Substitutions in a nanobody against a Collinsella LytTR-type domain

The target is an HTH LytTR-type domain-containing protein from Collinsella.

Target sequence: MAQKHLTVQSGNALICLPLESIRYLESRRHYLIVHARCGTFRIRGKISEYAERLVCAGFVRTHRCYLVRIASDVKIRTVEVELADGTRIPVGRSYRETLLQVNS

Starting nanobody, numbered sequentially along the chain: QVQLQESGGGLVQAGGSLRLSCAASGNSIAQNNMGWYRQAPGKEREFVAAILILGITQYADSVKGRFTISRDNAKNTVYLQMNSLKPEDTAVYYCASGDGDYWGQGTQVTVSS

Predicted structure:
Amino acid sequence: MAQKHLTVQSGNALICLPLESIRYLESRRHYLIVHARCGTFRIRGKISEYAERLVCAGFVRTHRCYLVRIASDVKIRTVEVELADGTRIPVGRSYRETLLQVNS
Amino acid sequence: QVQLQESGGGLVQAGGSLRLSCAASGNSIAQNNMGWYRQAPGKEREFVAAILILGITQYADSVKGRFTISRDNAKNTVYLQMNSLKPEDTAVYYCASGDGDYWGQGTQVTVSS
């Protein structure tokens, strides 16, 4: 399960996105949006399945709709995480325990 | 050239405890996400626990409250404390590094009823 890339489709091409280039995944009703440095991509699947697949690459479920790559430059707060570019991703109530156990 | 060596497995009765160790060489566990996976006969390898570079720990639902992942950066070693063991925890346990496809050889845990 220690993958280094996520394969996404862009038009007729398959693109291998390095996991370190992915900032977060966002769940929509029928698809996930992959937010990467090079752009955004749509993929199919359940966010919970990706949370399990990508855990060792540093992805943490912060919300029922968000899976965030926690790098060393991410700021973890009570109700949100702030990414290096200033993007703020919500932390749902049921996900706070995992995130707030840092340094305990 | 990362090498991971698991140890600490064995035979234990249900309700018992074991502590697994994963000694790493070739990289620093302090700078890498580290994890434990397991594979039972006839099943796919599944996630058990992870400790991320910022200290965040994550657990599979089936082990929450019973297993604890930790690390000792000075010894470059990751641990999995397994309490209240159940027969369904029987598997080969693998240590993995998130900086690559590096895996240990595994250590067998067998929980008898």

Every structure here was predicted, and the verdicts on binding come from computing how well those interfaces fit, not from measurement.

The first trial changed the nanobody's Ile29 to Glu, Gly98 to Leu and Gly100 to Leu, and was predicted to weaken binding greatly. Ile29 had made no steady contact, while the CDR3 glycines had only grazed the target, Gly98 at Cys56 and Gly100 at Ala2 and Lys4. The variant could not be placed reliably, perhaps because the loop needed a glycine's flexibility.

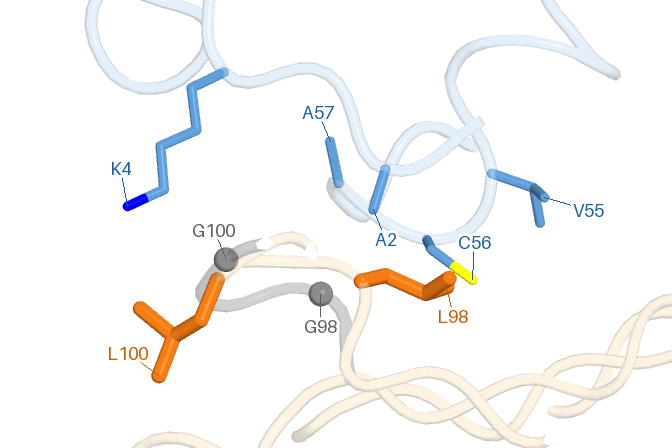
Gly98 to Leu and Gly100 to Leu near target Ala2, Lys4 and Cys56, with old side chains gray, new ones orange and target residues blue. Throughout, dashed lines are the polar contacts of just the one model drawn; only those that persist from model to model count as bonds in the text.

Asn33 to Trp, Thr57 to Tyr and Asp101 to Trp together made a far poorer predicted binder. In the parent sequence, Asn33 had hydrogen-bonded to the backbone of target Cys56, and Thr57 to target Gln101. Large aromatic rings may not have suited these polar contacts, and no dependable complex emerged.

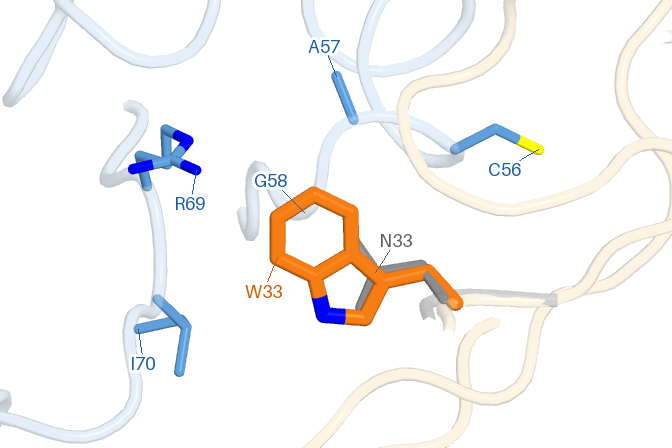
Asn33 to Trp, with target Cys56, Ala57 and Gly58.

The next trial combined Ile56 to Asn, Ser97 to Val and Gly100 to Tyr. Predicted binding fell sharply, leaving the nanobody's position uncertain. Ile56 of CDR2 had rested against target Val60, Ile70 and Val102, a nonpolar patch where an amide would probably lack hydrogen-bond partners. The other two residues had been marginal to the interface.

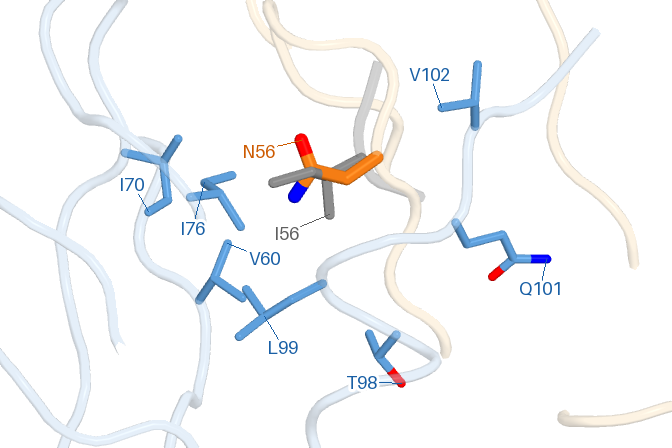
Ile56 to Asn, with target Val60, Ile70 and Val102.

Leu52 to Gly, Leu54 to Pro and Gly98 to Val were predicted to weaken binding severely. Leu52 had covered target Gly58, and Leu54 had lain against target Ile70 and Ser72. Losing both leucines stripped nonpolar surface from CDR2, and proline may have distorted the loop. No trustworthy arrangement was found.

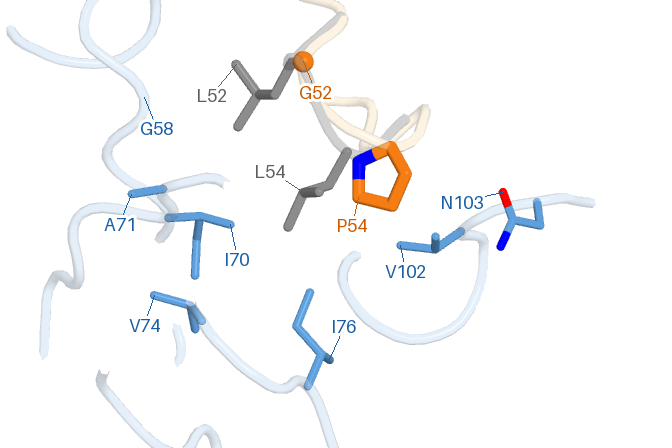
Leu52 to Gly and Leu54 to Pro, with target Gly58 and Ile70.

With Gly35 to Tyr, Leu52 to His and Asp101 to Glu, the nanobody was a much poorer predicted binder, with no settled placement. Gly35 had sat just within reach of target Cys56, possibly leaving no room for a ring, and histidine put a polar group where Leu52 had met target Gly58.

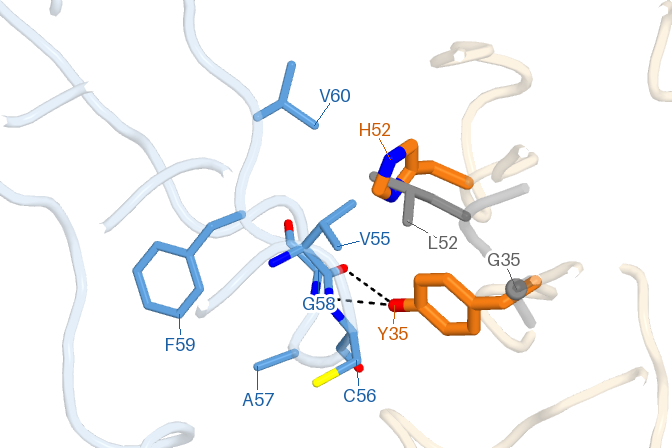
Gly35 to Tyr and Leu52 to His, with target Cys56 and Gly58.

Pairing Asn33 to Trp with Ala50 to Val was predicted to weaken binding greatly. Ala50 had only brushed target Val55, whereas Asn33 had a backbone hydrogen bond to target Cys56 at stake. This complex, like the earlier one containing Trp33, was unreliable, which cast suspicion on the bulky indole without clearing the valine.

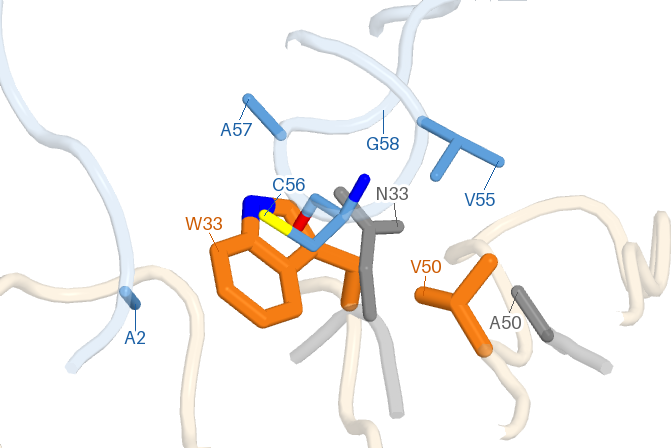
Asn33 to Trp and Ala50 to Val, with target Val55 and Cys56.

Gly98 to Met with Asp101 to Glu also gave a far poorer predicted binder and no credible complex. The old contacts, Gly98 with target Cys56 and Asp101 with target Ala2 and Lys4, were too faint to explain this. Since glutamate kept the charge, a side chain at position 98 seemed the likelier problem.

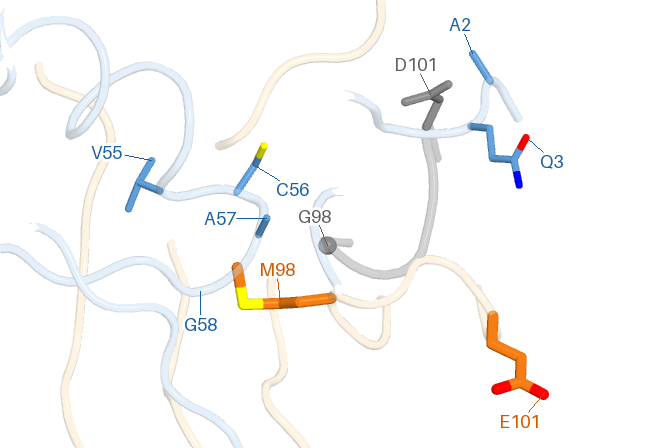
Gly98 to Met and Asp101 to Glu, with target Ala2 and Cys56.

Leu54 to Trp, Ile56 to Asn and Asp101 to Glu were predicted to weaken binding substantially. Both CDR2 residues had leaned on target Ile70. Making one bulkier and the other polar plausibly spoiled that fit, although the modelled complex was too uncertain to show how.

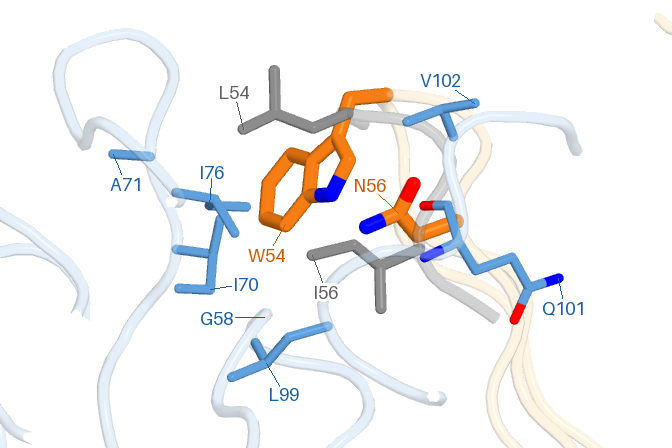
Leu54 to Trp and Ile56 to Asn, with target Ile70 and Val102.

The nanobody next received Gly35 to Asp, Asp99 to Tyr and Asp101 to Leu. It was a much poorer predicted binder and could not be positioned with confidence. The substitutions removed the acidic groups near target Lys4 and introduced a charge close to target Cys56, where burial could have been costly.

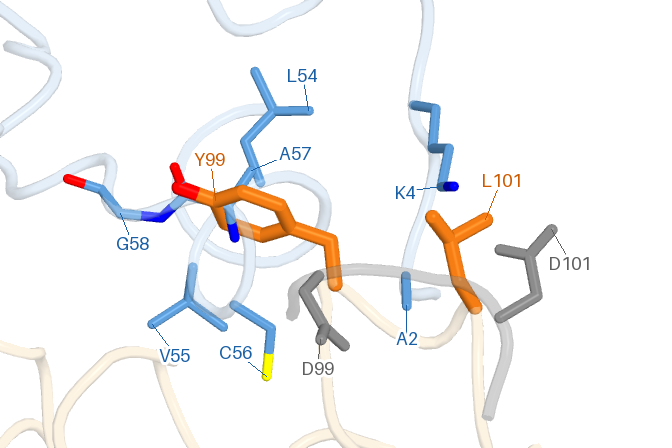
Asp99 to Tyr and Asp101 to Leu, with target Ala2, Lys4 and Cys56.

Asn33 to His, Asp99 to Tyr and Gly100 to Leu were predicted to strengthen binding, and this variant became the parent sequence. His33 lay against target Ala57 and Gly58, replacing asparagine's contacts with Cys56. Where Asp99 had hardly reached the target, Tyr99 met its Leu19 and Ala57, while Leu100 only skimmed its Met1 and Ala2. Elsewhere, nanobody Ile53 gained contact with target Ile70, and nanobody Gln58 lost its hydrogen bond to the backbone of target Phe59. The rings' broader nonpolar contact may explain the gain, though no substitution was tested alone. Tyr99 and Leu100 had each appeared in a much poorer variant, so their companions evidently mattered.

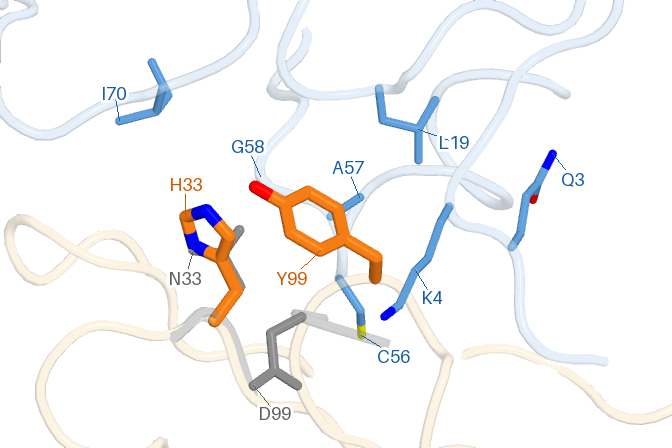
Asn33 to His and Asp99 to Tyr, with target Leu19, Ala57 and Gly58.

On this new parent sequence, Leu54 to Asn and Asp101 to Thr were predicted to weaken binding greatly. Leu54 had been in contact with target Ile70, a hydrocarbon side chain with little to offer an amide, while Asp101 had remained peripheral. The variant found no reliable position.

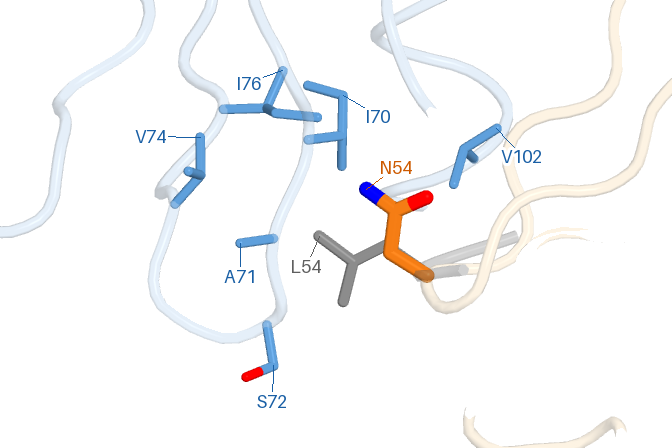
Leu54 to Asn, with target Ile70 and Ser72.

Gly55 to Asn, Thr57 to Arg and Asp101 to Thr left predicted binding about the same, and the parent sequence was retained. All three original residues had made only light contact in that parent. Asn55 held no steady contact, Arg57 hydrogen-bonded to the backbone of target Ser104, and Thr101 rested against target Lys4. The tolerance of Thr101 here suggested that Asn54 had caused the preceding loss.

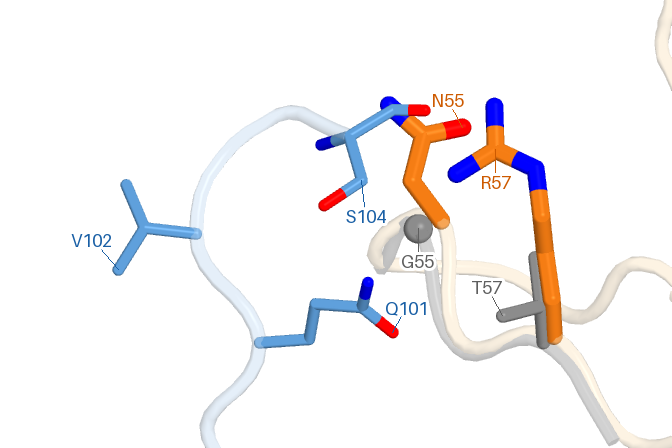
Gly55 to Asn and Thr57 to Arg, with target Gln101, Val102 and Ser104.

Changing His33 to Leu and Gly55 to Val produced a far poorer predicted binder, without a dependable complex. Leucine may have fitted target Ala57 and Gly58 less well than the flat histidine ring. Alternatively, Gly55, which had skirted target Gln101 to Asn103, may have needed a backbone shape that asparagine can adopt but branched valine resists.

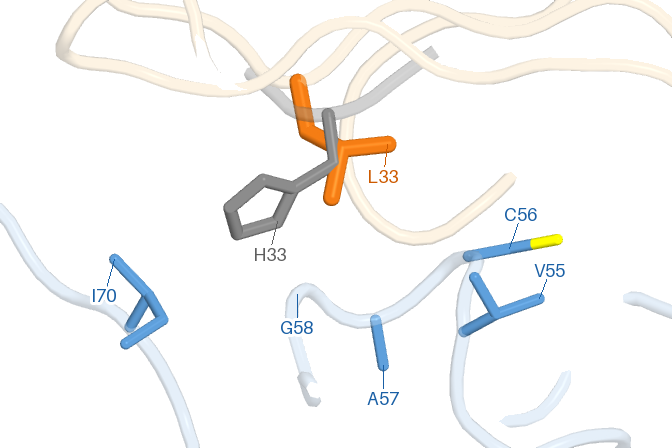
His33 to Leu, with target Ala57 and Gly58.

Ala50 to Ile and Gln58 to Leu were predicted to strengthen binding greatly, and both entered the parent sequence. Ile50 pressed against target Val55 and Cys56, which alanine had scarcely reached. Leu58 kept glutamine's contact with target Val55 and added Val60. Together they probably filled out this nonpolar surface, at little cost because Gln58 had already lost its hydrogen bond. Nanobody Leu52 also reached target Ile70, Leu54 reached target Ile76, and Tyr99 gained a backbone hydrogen bond with target Cys56. Contacts of nanobody Tyr37 with target Cys56 and nanobody Ile53 with target Ile70 disappeared.

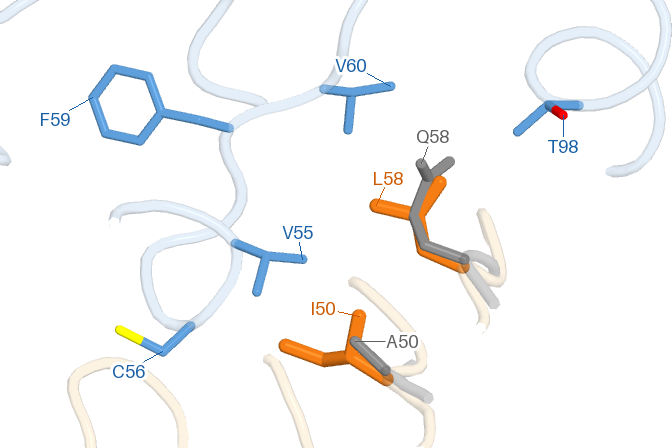
Ala50 to Ile and Gln58 to Leu, with target Val55, Cys56 and Val60.

Leu58 to Tyr, Gly98 to Asp and Tyr99 to Phe followed, and predicted binding dropped steeply, with no convincing placement. Tyrosine may have crowded Leu58's site on target Val55 and Val60, and aspartate put a charge beside target Cys56. Tyr99 had contacted target Lys4, Leu19, Glu20 and Ala57, with backbone hydrogen bonds to Gln3 and Cys56. Phenylalanine could in principle keep those bonds, so the missing hydroxyl was not clearly responsible.

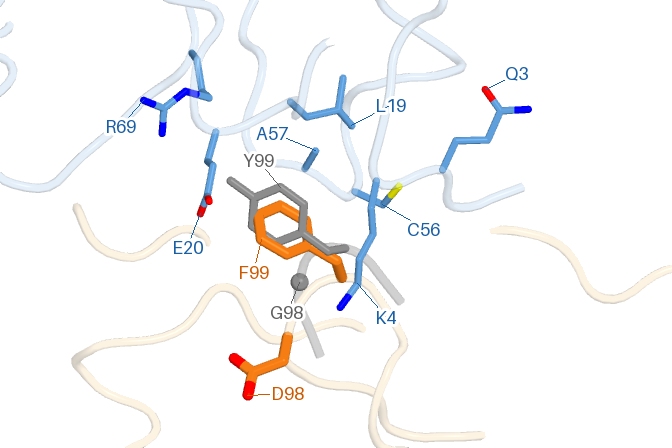
Gly98 to Asp and Tyr99 to Phe, with target Lys4, Leu19, Glu20 and Cys56.

Ile53 to Phe with Thr57 to Asn made a much poorer predicted binder. Phe53 still met target Ala71 and Ser72, as isoleucine had. Thr57 had bonded to target Gln101 through both backbone and side chain in this parent, but Asn57 kept only the backbone bond. Nanobody Leu54 and Ile56 also lost target Ile76, and Tyr99 lost target Glu20, suggesting that a local change had loosened the wider interface.

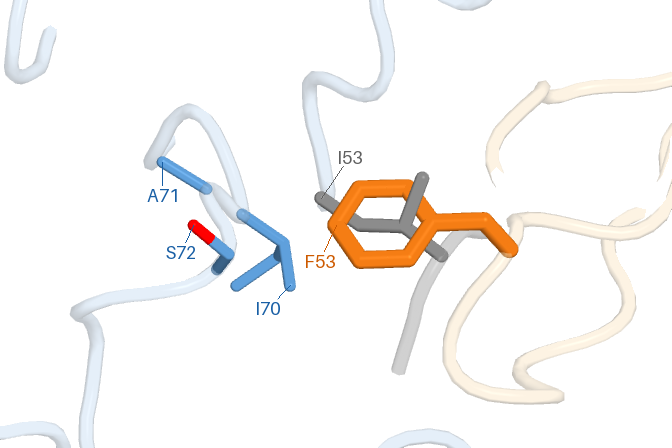
Ile53 to Phe, with target Ile70, Ala71 and Ser72.

His33 to Gln, Leu52 to Gln and Tyr99 to Lys were predicted to weaken binding severely. The original residues had collectively covered target Leu19, Ala57, Gly58 and Ile70. Flexible polar chains were probably poor replacements on that surface, and the complex could no longer be modelled with confidence.

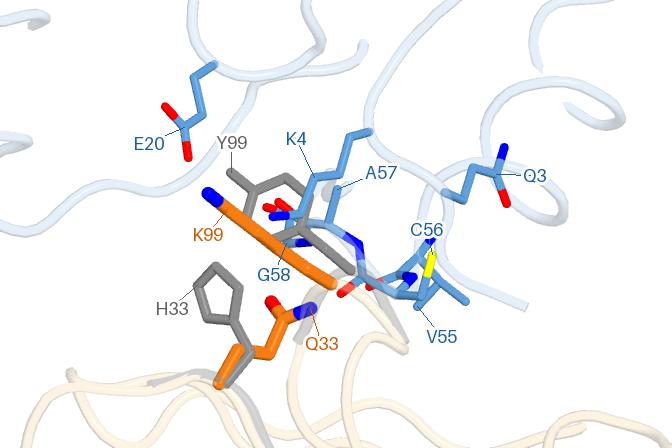
His33 to Gln and Tyr99 to Lys, with target Lys4, Glu20, Ala57 and Gly58.

The best design overall carried Asn33 to His, Ala50 to Ile, Gln58 to Leu, Asp99 to Tyr and Gly100 to Leu. It was a far better predicted binder than the starting nanobody, with a confidently modelled interface.

Final sequence: QVQLQESGGGLVQAGGSLRLSCAASGNSIAQNHMGWYRQAPGKEREFVAIILILGITLYADSVKGRFTISRDNAKNTVYLQMNSLKPEDTAVYYCASGYLDYWGQGTQVTVSS

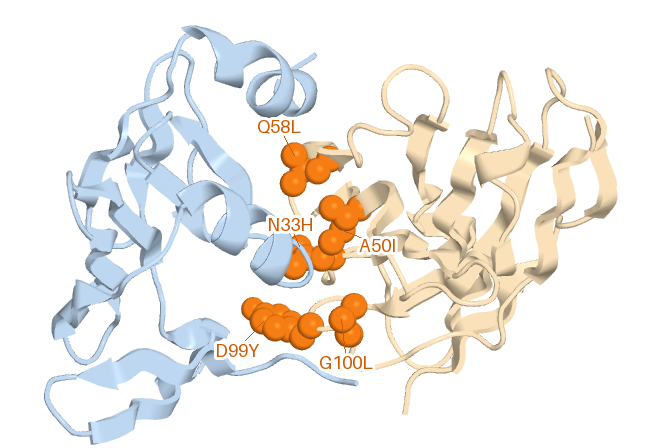
The final complex, with the target pale blue, the nanobody pale orange and side chains that differ from the start as orange spheres.

For this target, the predictions favor aliphatic side chains across CDR2: Ile50 and Leu58, alongside framework Phe47, around target Val55; Leu52, Leu54 and Ile56 around target Ile70; and Ile53 on target Ala71 and Ser72. They favor rings at nanobody positions 33 and 99, with histidine over target Ala57 and Gly58 and tyrosine reaching target Leu19 and Glu20. In the final model, Leu100 covered target Cys56, Thr57 hydrogen-bonded to target Gln101, and Asp101 formed a salt bridge with target Lys4, though these last two nanobody positions tolerated some change in an earlier parent.

The predictions argue against polar residues at nanobody positions 52, 54 and 56, tryptophan at 33, and replacing the glycines at 35 and 98. Because substitutions were always tested in groups, these preferences remain inferences about each position.